Substitutions in a nanobody against a Campylobacter cache domain protein

The target is a cache domain-containing protein from Campylobacter hyointestinalis.

Target sequence: MQEWLENKKTSLKFISLLVSNFDHTKEQNTIQDILIRSQQIANFSSTYVGYENNTMLSSRLFQSPKDYAPTQRPWYINTVLQNGIYITKPYLDVGLKIQVISICQSIKRENELQGVICGVISFESIKK

Starting nanobody, numbered sequentially rather than by an antibody scheme: EVQLVESGGGLVQPGGSLRLSCAASGRTFSIYKMGWFRQAPGQEREFVALIAWSSGITDYSDSAKGRFTISRDNAKNTVYLQMNSLKPEDTGVYFCAAKTNRDPNKYYWGQGTQVTVSS

Modelled complex:
């Protein structure tokens, strides 16, 4: 279990660095592709990113509530306050109807915060 | 600005196949991914498959992997879902969805097409 979690954290750090190279106002297609591929390669249930301008991108077809603001969500705020990986408390994933956690990392470019990226992990994948 | 029309649903026996189509019209140049959701009676919509519009990268739910194939025809602005080895639990209304770069937090939805898998 601990080694498995460390592999997820390492994967998320690499994904954050890769995504940080792209402009989230102009290159959303490329960021989308990275989110999809990283979900598949790192075996997350989904990957998602919220940016400082409140743009939300996801590897899955995520339908956010009207006026959803990533920068006001606990997962974003707590990740920005952490120095490193933030792990959420278990929550019920709307689409999967099962308990999940998210692991989250800030996206920085030249020490400027751009957003927060997260990978979703189901308790079923944890048990294996 | 984008309109989606599903077709191809129907009644099929277990083990059978269906091919769903979703034709997009309007400002289709702004679409950057499309996909399929399904909804059984009394259930919430669940993700089935997606395709990234420019790159063609695909992804599937666990229940769809190995049985369903999403594809696109750029000339027709149409996305397809080939569904093989159908099971009764695949029964539901299948909705096409699209996400555009003009409204990054908004999805466009079709009206849905019914798929019924029953002996």
């Amino acid at each position: 279990m601990q080694e498995w979690l460390e592999n997820k954290k390492t994967s998320l750090k690499f994904i954050s660095l890769l995504v940080s190279n792209f402009d989230h106002t102009k290159e959303q297609n490329t960021i989308q592709d990275i989110l999809i591929r990283s979900q598949q390669i790192a075996n997350f249930s989904s990957t998602y990113v919220g940016y400082e301008n409140n743009t939300m991108l996801s590897s899955r077809l995520f339908q956010s509530p009207k006026d959803y603001a990533p920068t006001q969500r606990p997962w974003y705020i707590n990740t920005v306050l952490q120095n490193g990986i933030y792990i959420t408390k278990p929550y019920l994933d709307v689409g999967l109807k099962i308990q999940v956690i998210s692991i989250c990392q800030s996206i920085k470019r030249e020490n400027e915060l751009q957003g927060v990226i997260c990978g979703v992990i189901s308790f079923e994948s944890i048990k294996k | 600005e984008v309109q989606l029309v599903e077709s191809g649903g129907g009644l099929v026996q277990p083990g059978g196949s269906l091919r769903l189509s979703c034709a997009a019209s309007g400002r289709t140049f702004s679409i950057y991914k499309m996909g399929w959701f399904r909804q059984a009676p009394g259930q919430e919509r669940e993700f089935v498959a997606l395709i990234a519009w420019s790159s063609g990268i695909t992804d599937y739910s666990d229940s769809a992997k190995g049985r369903f194939t999403i594809s696109r025809d750029n000339a027709k602005n149409t996305v397809y879902l080939q569904m093989n080895s159908l099971k009764p639990e695949d029964t539901g209304v299948y909705f096409c969805a699209a996400k555009t770069n003009r409204d990054p937090n908004k999805y466009y939805w079709g009206q849905g097409t019914q798929v019924t898998v029953s002996s």

All structures and changes in binding described here are predictions, not measurements.

The first step was Lys33→Thr in CDR1. The lysine lay against the target's Gln32 and Leu61 and hydrogen-bonded to Gln32 and the backbone of Ser58 and Arg60. Predicted affinity fell, and the variant could not be placed reliably. A short polar side chain beside Leu61 may have offered little in return for those bonds. The starting design remained the incumbent.

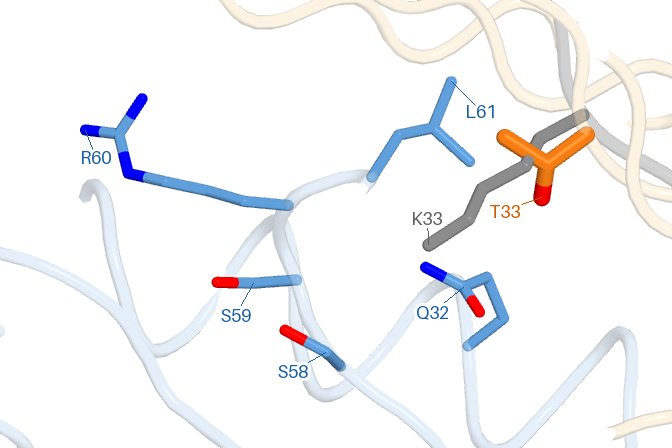
Lys33→Thr near target Gln32, Arg60 and Leu61, with the old side chain gray, the new one orange and target residues blue. In every panel, a dashed line is a polar contact in that particular model; the text counts only contacts that most of the models share.

Tyr107→His changed a CDR3 residue that rested on target Leu61 and Phe62 and bonded to the Phe62 backbone. This was predicted to be helpful and became the incumbent. Histidine kept both packing partners, added Gln63 and bonded to the Leu61 backbone instead. The binder's Lys99 picked up the Phe62 backbone, and its Tyr32 gained a backbone bond to target Gln32. The smaller ring, able to donate or accept hydrogen bonds, probably fitted this loop more closely.

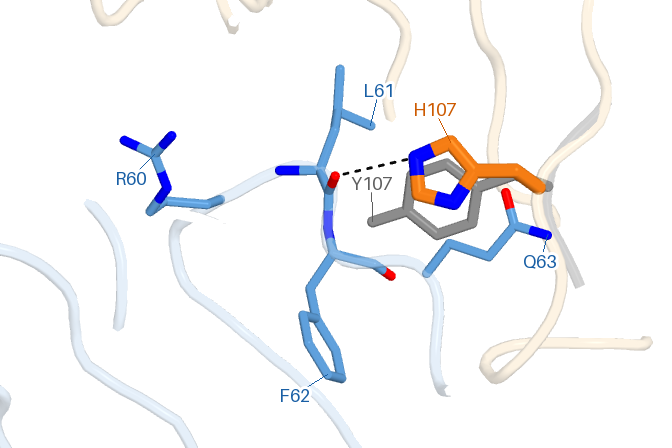
Tyr107→His beside target Leu61, Phe62 and Gln63.

Next came Lys99→Val, also in CDR3, where the lysine leaned on target Leu61 while bonding to the Phe62 backbone. Predicted affinity dropped sharply, with no dependable docking, and lysine was kept. Valine probably lacked the reach to serve this loop, and it has no side-chain donor.

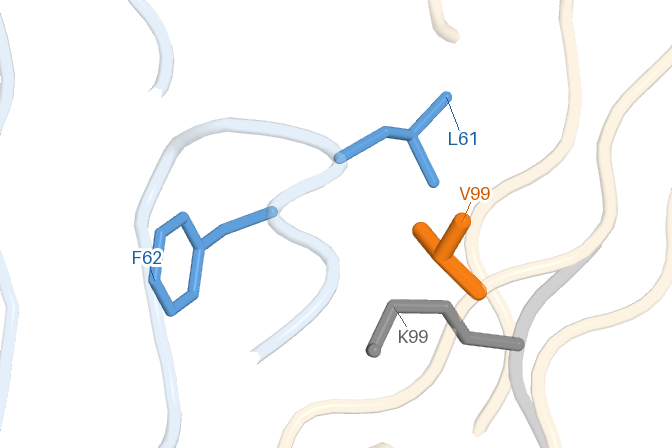
Lys99→Val overlaid on the incumbent's pose, with target Leu61 and Phe62.

In CDR2, Ile57→Lys replaced a side chain lying across Asp33, Ile36 and Arg37 of a target helix. It was computed to be strongly unfavorable, gave no trustworthy complex and was dropped. Although Asp33 offered an opposite charge, the likely cost was putting a cation beside Arg37 while giving up hydrophobic contact with Ile36.

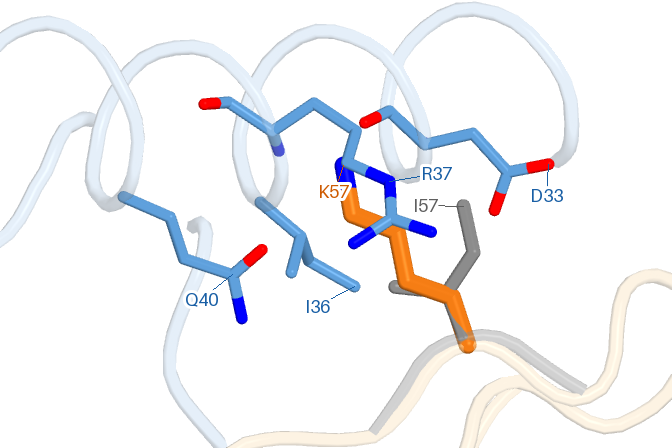
Ile57→Lys overlaid on the incumbent's pose, with target Asp33, Ile36 and Arg37.

Leu50→Tyr altered a CDR2 residue nestled against target Arg60 and Leu61. Predicted affinity was much lower and the binding mode uncertain, so leucine stayed. The long, rigid ring may simply have been too large for the space against this loop.

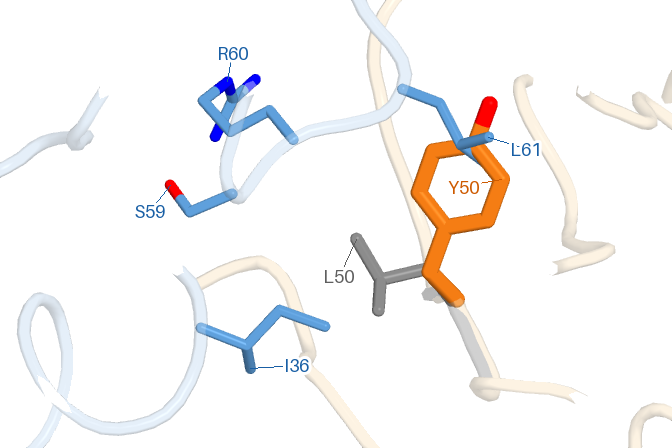
Leu50→Tyr overlaid on the incumbent's pose, with target Ile36, Arg60 and Leu61.

Ile57→Leu returned to the isoleucine covering target Asp33, Ile36 and Arg37. The substitution was predicted to be harmless but no improvement, and the incumbent stood. Leucine touched the same residues, suggesting that size and hydrophobicity mattered more than where the side chain branched.

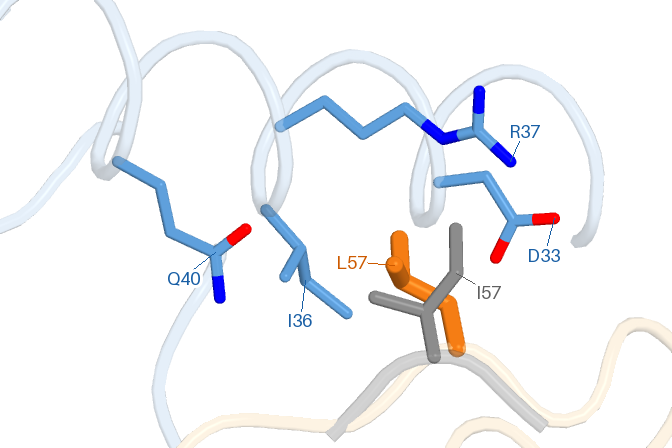
Ile57→Leu against target Asp33, Ile36 and Arg37.

With Asn101→Arg, the step moved to a CDR3 residue that only grazed target Gln28. Predicted affinity rose, and the variant became the incumbent, carrying His107 with it. Arginine merely brushed Gln28 and Asn29, while the binder's His107 gained a hydrogen bond to target Gln63. The direct contacts explain little, though a small adjustment of CDR3 may have contributed.

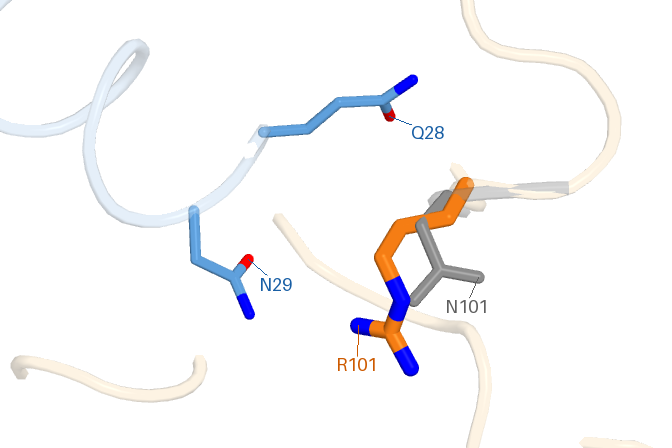
Asn101→Arg near target Gln28 and Asn29.

Arg101→Lys then exchanged that arginine, in light contact with target Gln28 and Asn29, for another basic residue. Predicted affinity was essentially unchanged, and arginine was retained. Lysine made the same glancing contacts, although the binder's Asn105 lost a backbone bond to target Ser64. Either long, positive side chain seemed to serve.

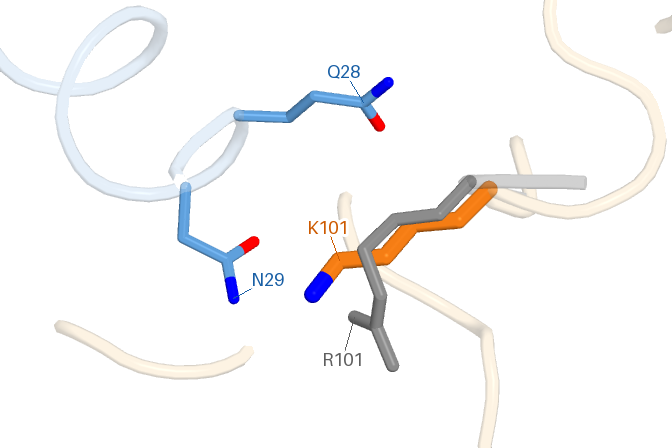
Arg101→Lys near target Gln28 and Asn29.

Ser54→Leu enlarged a CDR2 residue that scarcely reached target Asn29. It was computed to be neutral and was not adopted. Leucine settled against Asn29, but the binder's Lys33 lost its bond to target Gln32. There was evidently room here, though covering a polar amide with a hydrophobic group may be worth little.

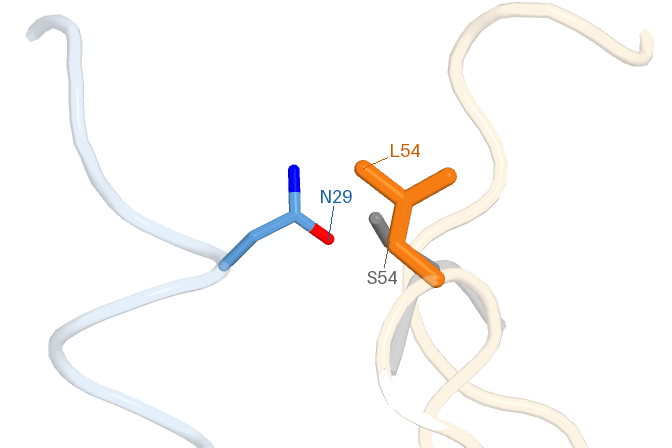
Ser54→Leu next to target Asn29.

Its neighbor was changed by Ser55→Val, removing a hydroxyl that bonded to target Asp33. This was predicted to be very harmful, left no credible pose and was discarded. Valine would face the carboxylate with methyl groups, probably crowding it and depriving it of a partner.

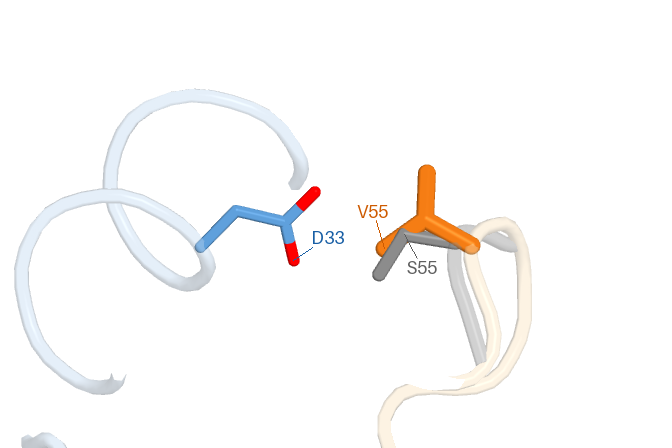
Ser55→Val overlaid on the incumbent's pose, with target Asp33.

Ser55→Lys put a positive charge in place of the same serine bonded to target Asp33. Predicted affinity fell steeply, again without a reliable complex, and serine stayed. A salt bridge looked plausible on paper, but lysine may have been too long for a gap that a small hydroxyl spanned.

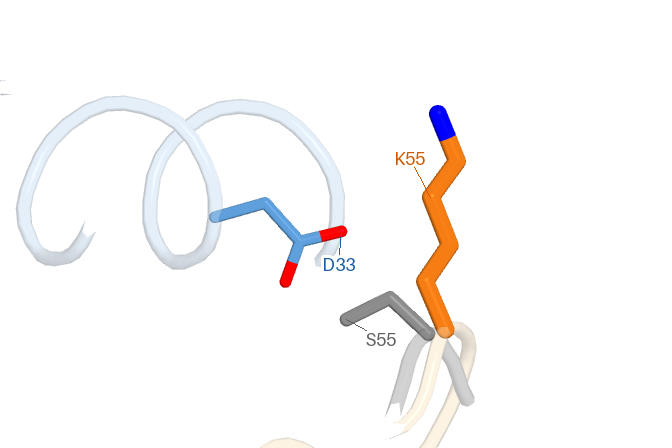
Ser55→Lys with target Asp33.

Back in CDR1, Tyr32→Thr removed a ring that contacted target Gln32 and Leu57, from a residue whose backbone also bonded to Gln32. Predicted affinity barely moved, and tyrosine was kept. The backbone bond survived and the binder's Asp59 gained contact with target Gln40. However, Lys33 lost its bond to target Gln32, and Asn105 its bonds to target Met56 and Ser64. The ring appeared dispensable.

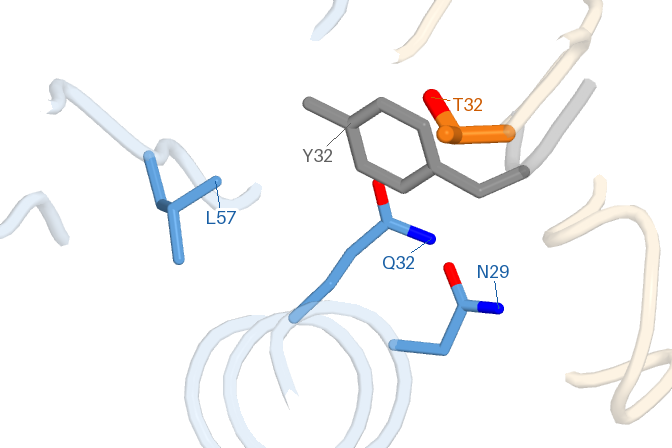
Tyr32→Thr near target Asn29, Gln32 and Leu57.

Ile57→Ala trimmed the side chain spanning target Asp33, Ile36 and Arg37 to a methyl group. Computed binding was far weaker, with no well-defined placement, and the variant was set aside. Taken with lysine and leucine, this suggested that the helix needed a sizeable nonpolar cover.

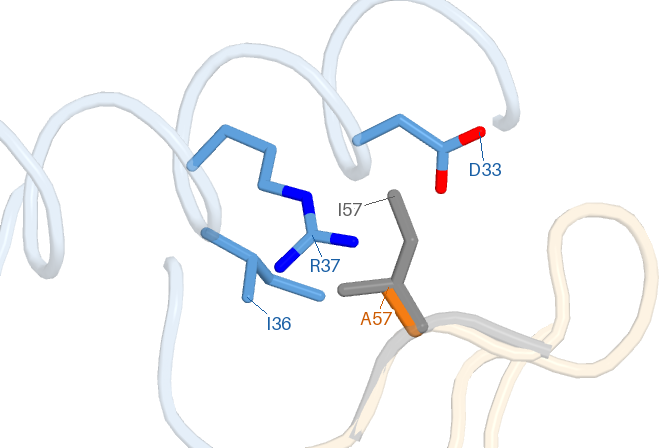
Ile57→Ala overlaid on the incumbent's pose, with target Asp33, Ile36 and Arg37.

Tyr32→Ser revisited the tyrosine resting on target Gln32 and Leu57. It was predicted to make little difference, and the incumbent held. Serine kept the backbone bond to Gln32 and added another through its hydroxyl, while the binder's His107 gained one to the target's Phe62 backbone. The bonds from Lys33 and Asn105 that disappeared with threonine disappeared here too, so gains and losses may have balanced.

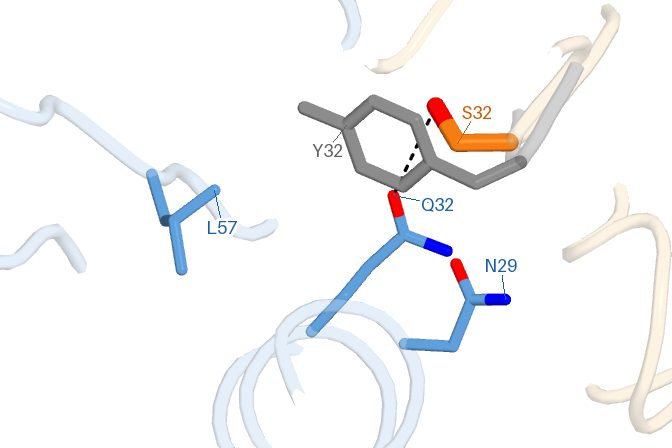
Tyr32→Ser near target Asn29, Gln32 and Leu57.

Asp59→Tyr replaced a CDR2 carboxylate that hydrogen-bonded to target Gln39 and Gln40. The computed effect was severely unfavorable, no convincing complex emerged, and aspartate stayed. A bulky ring probably could not reproduce a compact acceptor's fit to both amides. It also removed a charge that had paired with target Arg60 in the starting design.

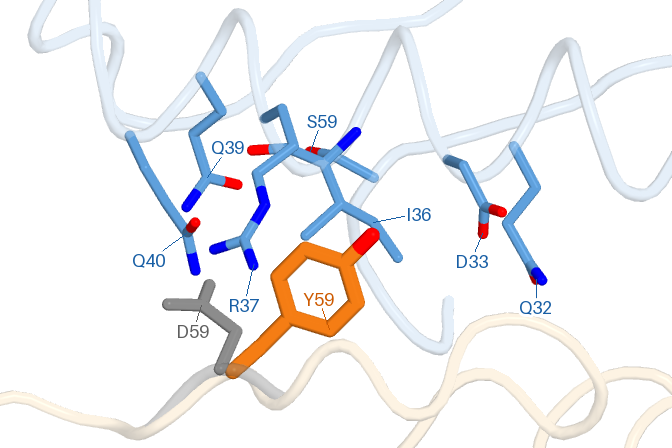
Asp59→Tyr overlaid on the incumbent's pose, with target Ile36, Gln39 and Gln40.

In CDR3, Asn105→Thr changed a residue whose side chain bonded to the backbone of target Asn54 and Met56, and whose own backbone bonded to Ser64. Predicted affinity was lower, and the step was not kept. Threonine only skimmed Ser64. Though polar, it apparently lacked the amide's reach and geometry.

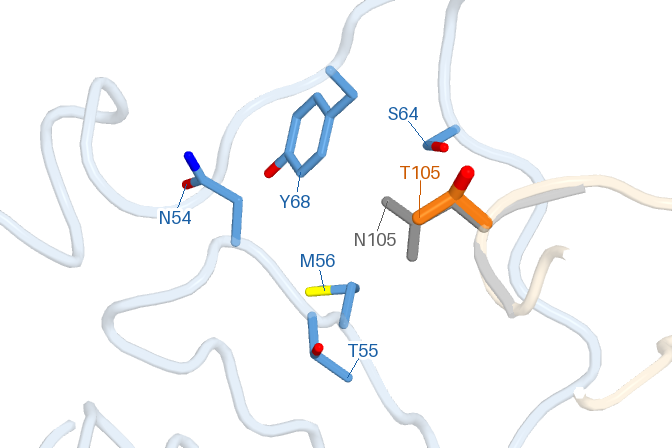
Asn105→Thr near target Asn54, Met56 and Ser64.

Asn105→Ile put a hydrophobic residue in place of that asparagine and its bonds to target Asn54, Met56 and Ser64. This was predicted to be harmful and was not carried forward. Isoleucine made only faint contact with Phe62, Ser64, Pro65 and Tyr68, and the binder's Glu44 came away from target Lys97. Loose packing seemed a poor exchange for directed hydrogen bonds.

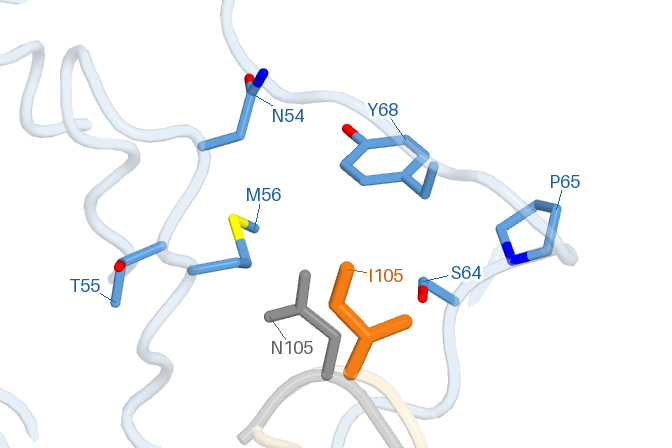
Asn105→Ile near target Asn54, Met56, Ser64, Pro65 and Tyr68.

Lys33→Val changed the CDR1 lysine that packed against target Gln32 and Leu61 and bonded to Gln32 and the Ser58 and Arg60 backbone. Predicted affinity rose, making this the incumbent. Valine gave up the bonds but kept both packing partners. The binder's Tyr32, Phe47 and Leu50 gained contact with target Asn29, Arg60 and Ile36, respectively. Tyr32 lost its backbone bond to Gln32, and Lys99 its contacts with Leu61 and Phe62. A compact nonpolar residue may have let the surfaces settle together. Threonine has nearly the same shape, so its hydroxyl may explain its lower predicted affinity, although it was tested before His107 and Arg101 were present.

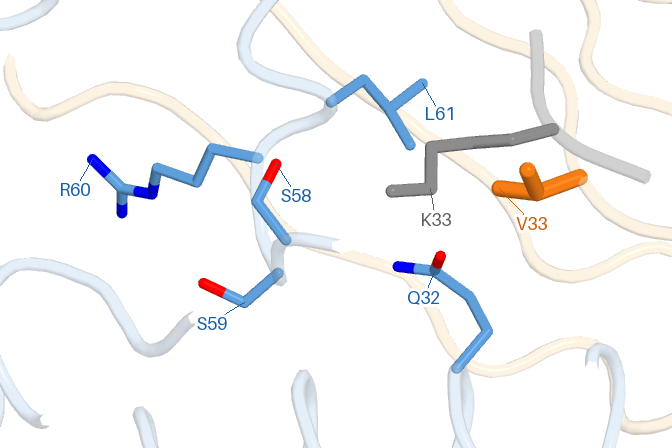
Lys33→Val near target Gln32, Arg60 and Leu61.

The best design was therefore Lys33→Val + Asn101→Arg + Tyr107→His, with a confidently modelled interface and much higher predicted affinity than the start.

Final sequence: EVQLVESGGGLVQPGGSLRLSCAASGRTFSIYVMGWFRQAPGQEREFVALIAWSSGITDYSDSAKGRFTISRDNAKNTVYLQMNSLKPEDTGVYFCAAKTRRDPNKHYWGQGTQVTVSS

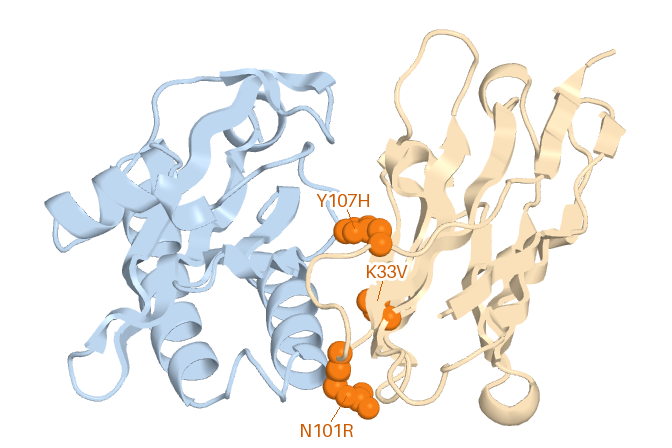
The final complex, with the target pale blue, the binder pale orange and the substituted side chains as orange spheres.

The predictions favor a binder that grips both the target's helical face from Gln28 to Gln40 and its loop from Arg60 to Gln63. Target Leu61 is surrounded by the binder's Val33, Phe37, Leu50 and His107, with compact nonpolar residues favored at 33 and 50 and histidine preferred to tyrosine at 107. Along the helix, the binder does best with isoleucine or leucine at 57 over target Ile36, a small hydroxyl at 55 for Asp33, and aspartate at 59 for Gln39, Gln40 and Arg60. In CDR3, the predictions favor asparagine at 105 for the target backbone and arginine or lysine at 101. Lysine was also preferred to valine at 99, though that was tested before its contacts were lost in the final model.

Binder positions 32 and 54 appear tolerant. The changes to avoid, by these predictions, are large aromatic rings at 50 or 59, alanine or a positive charge at 57, larger residues at 55, loss of the amide at 105 and probably a short polar residue at 33.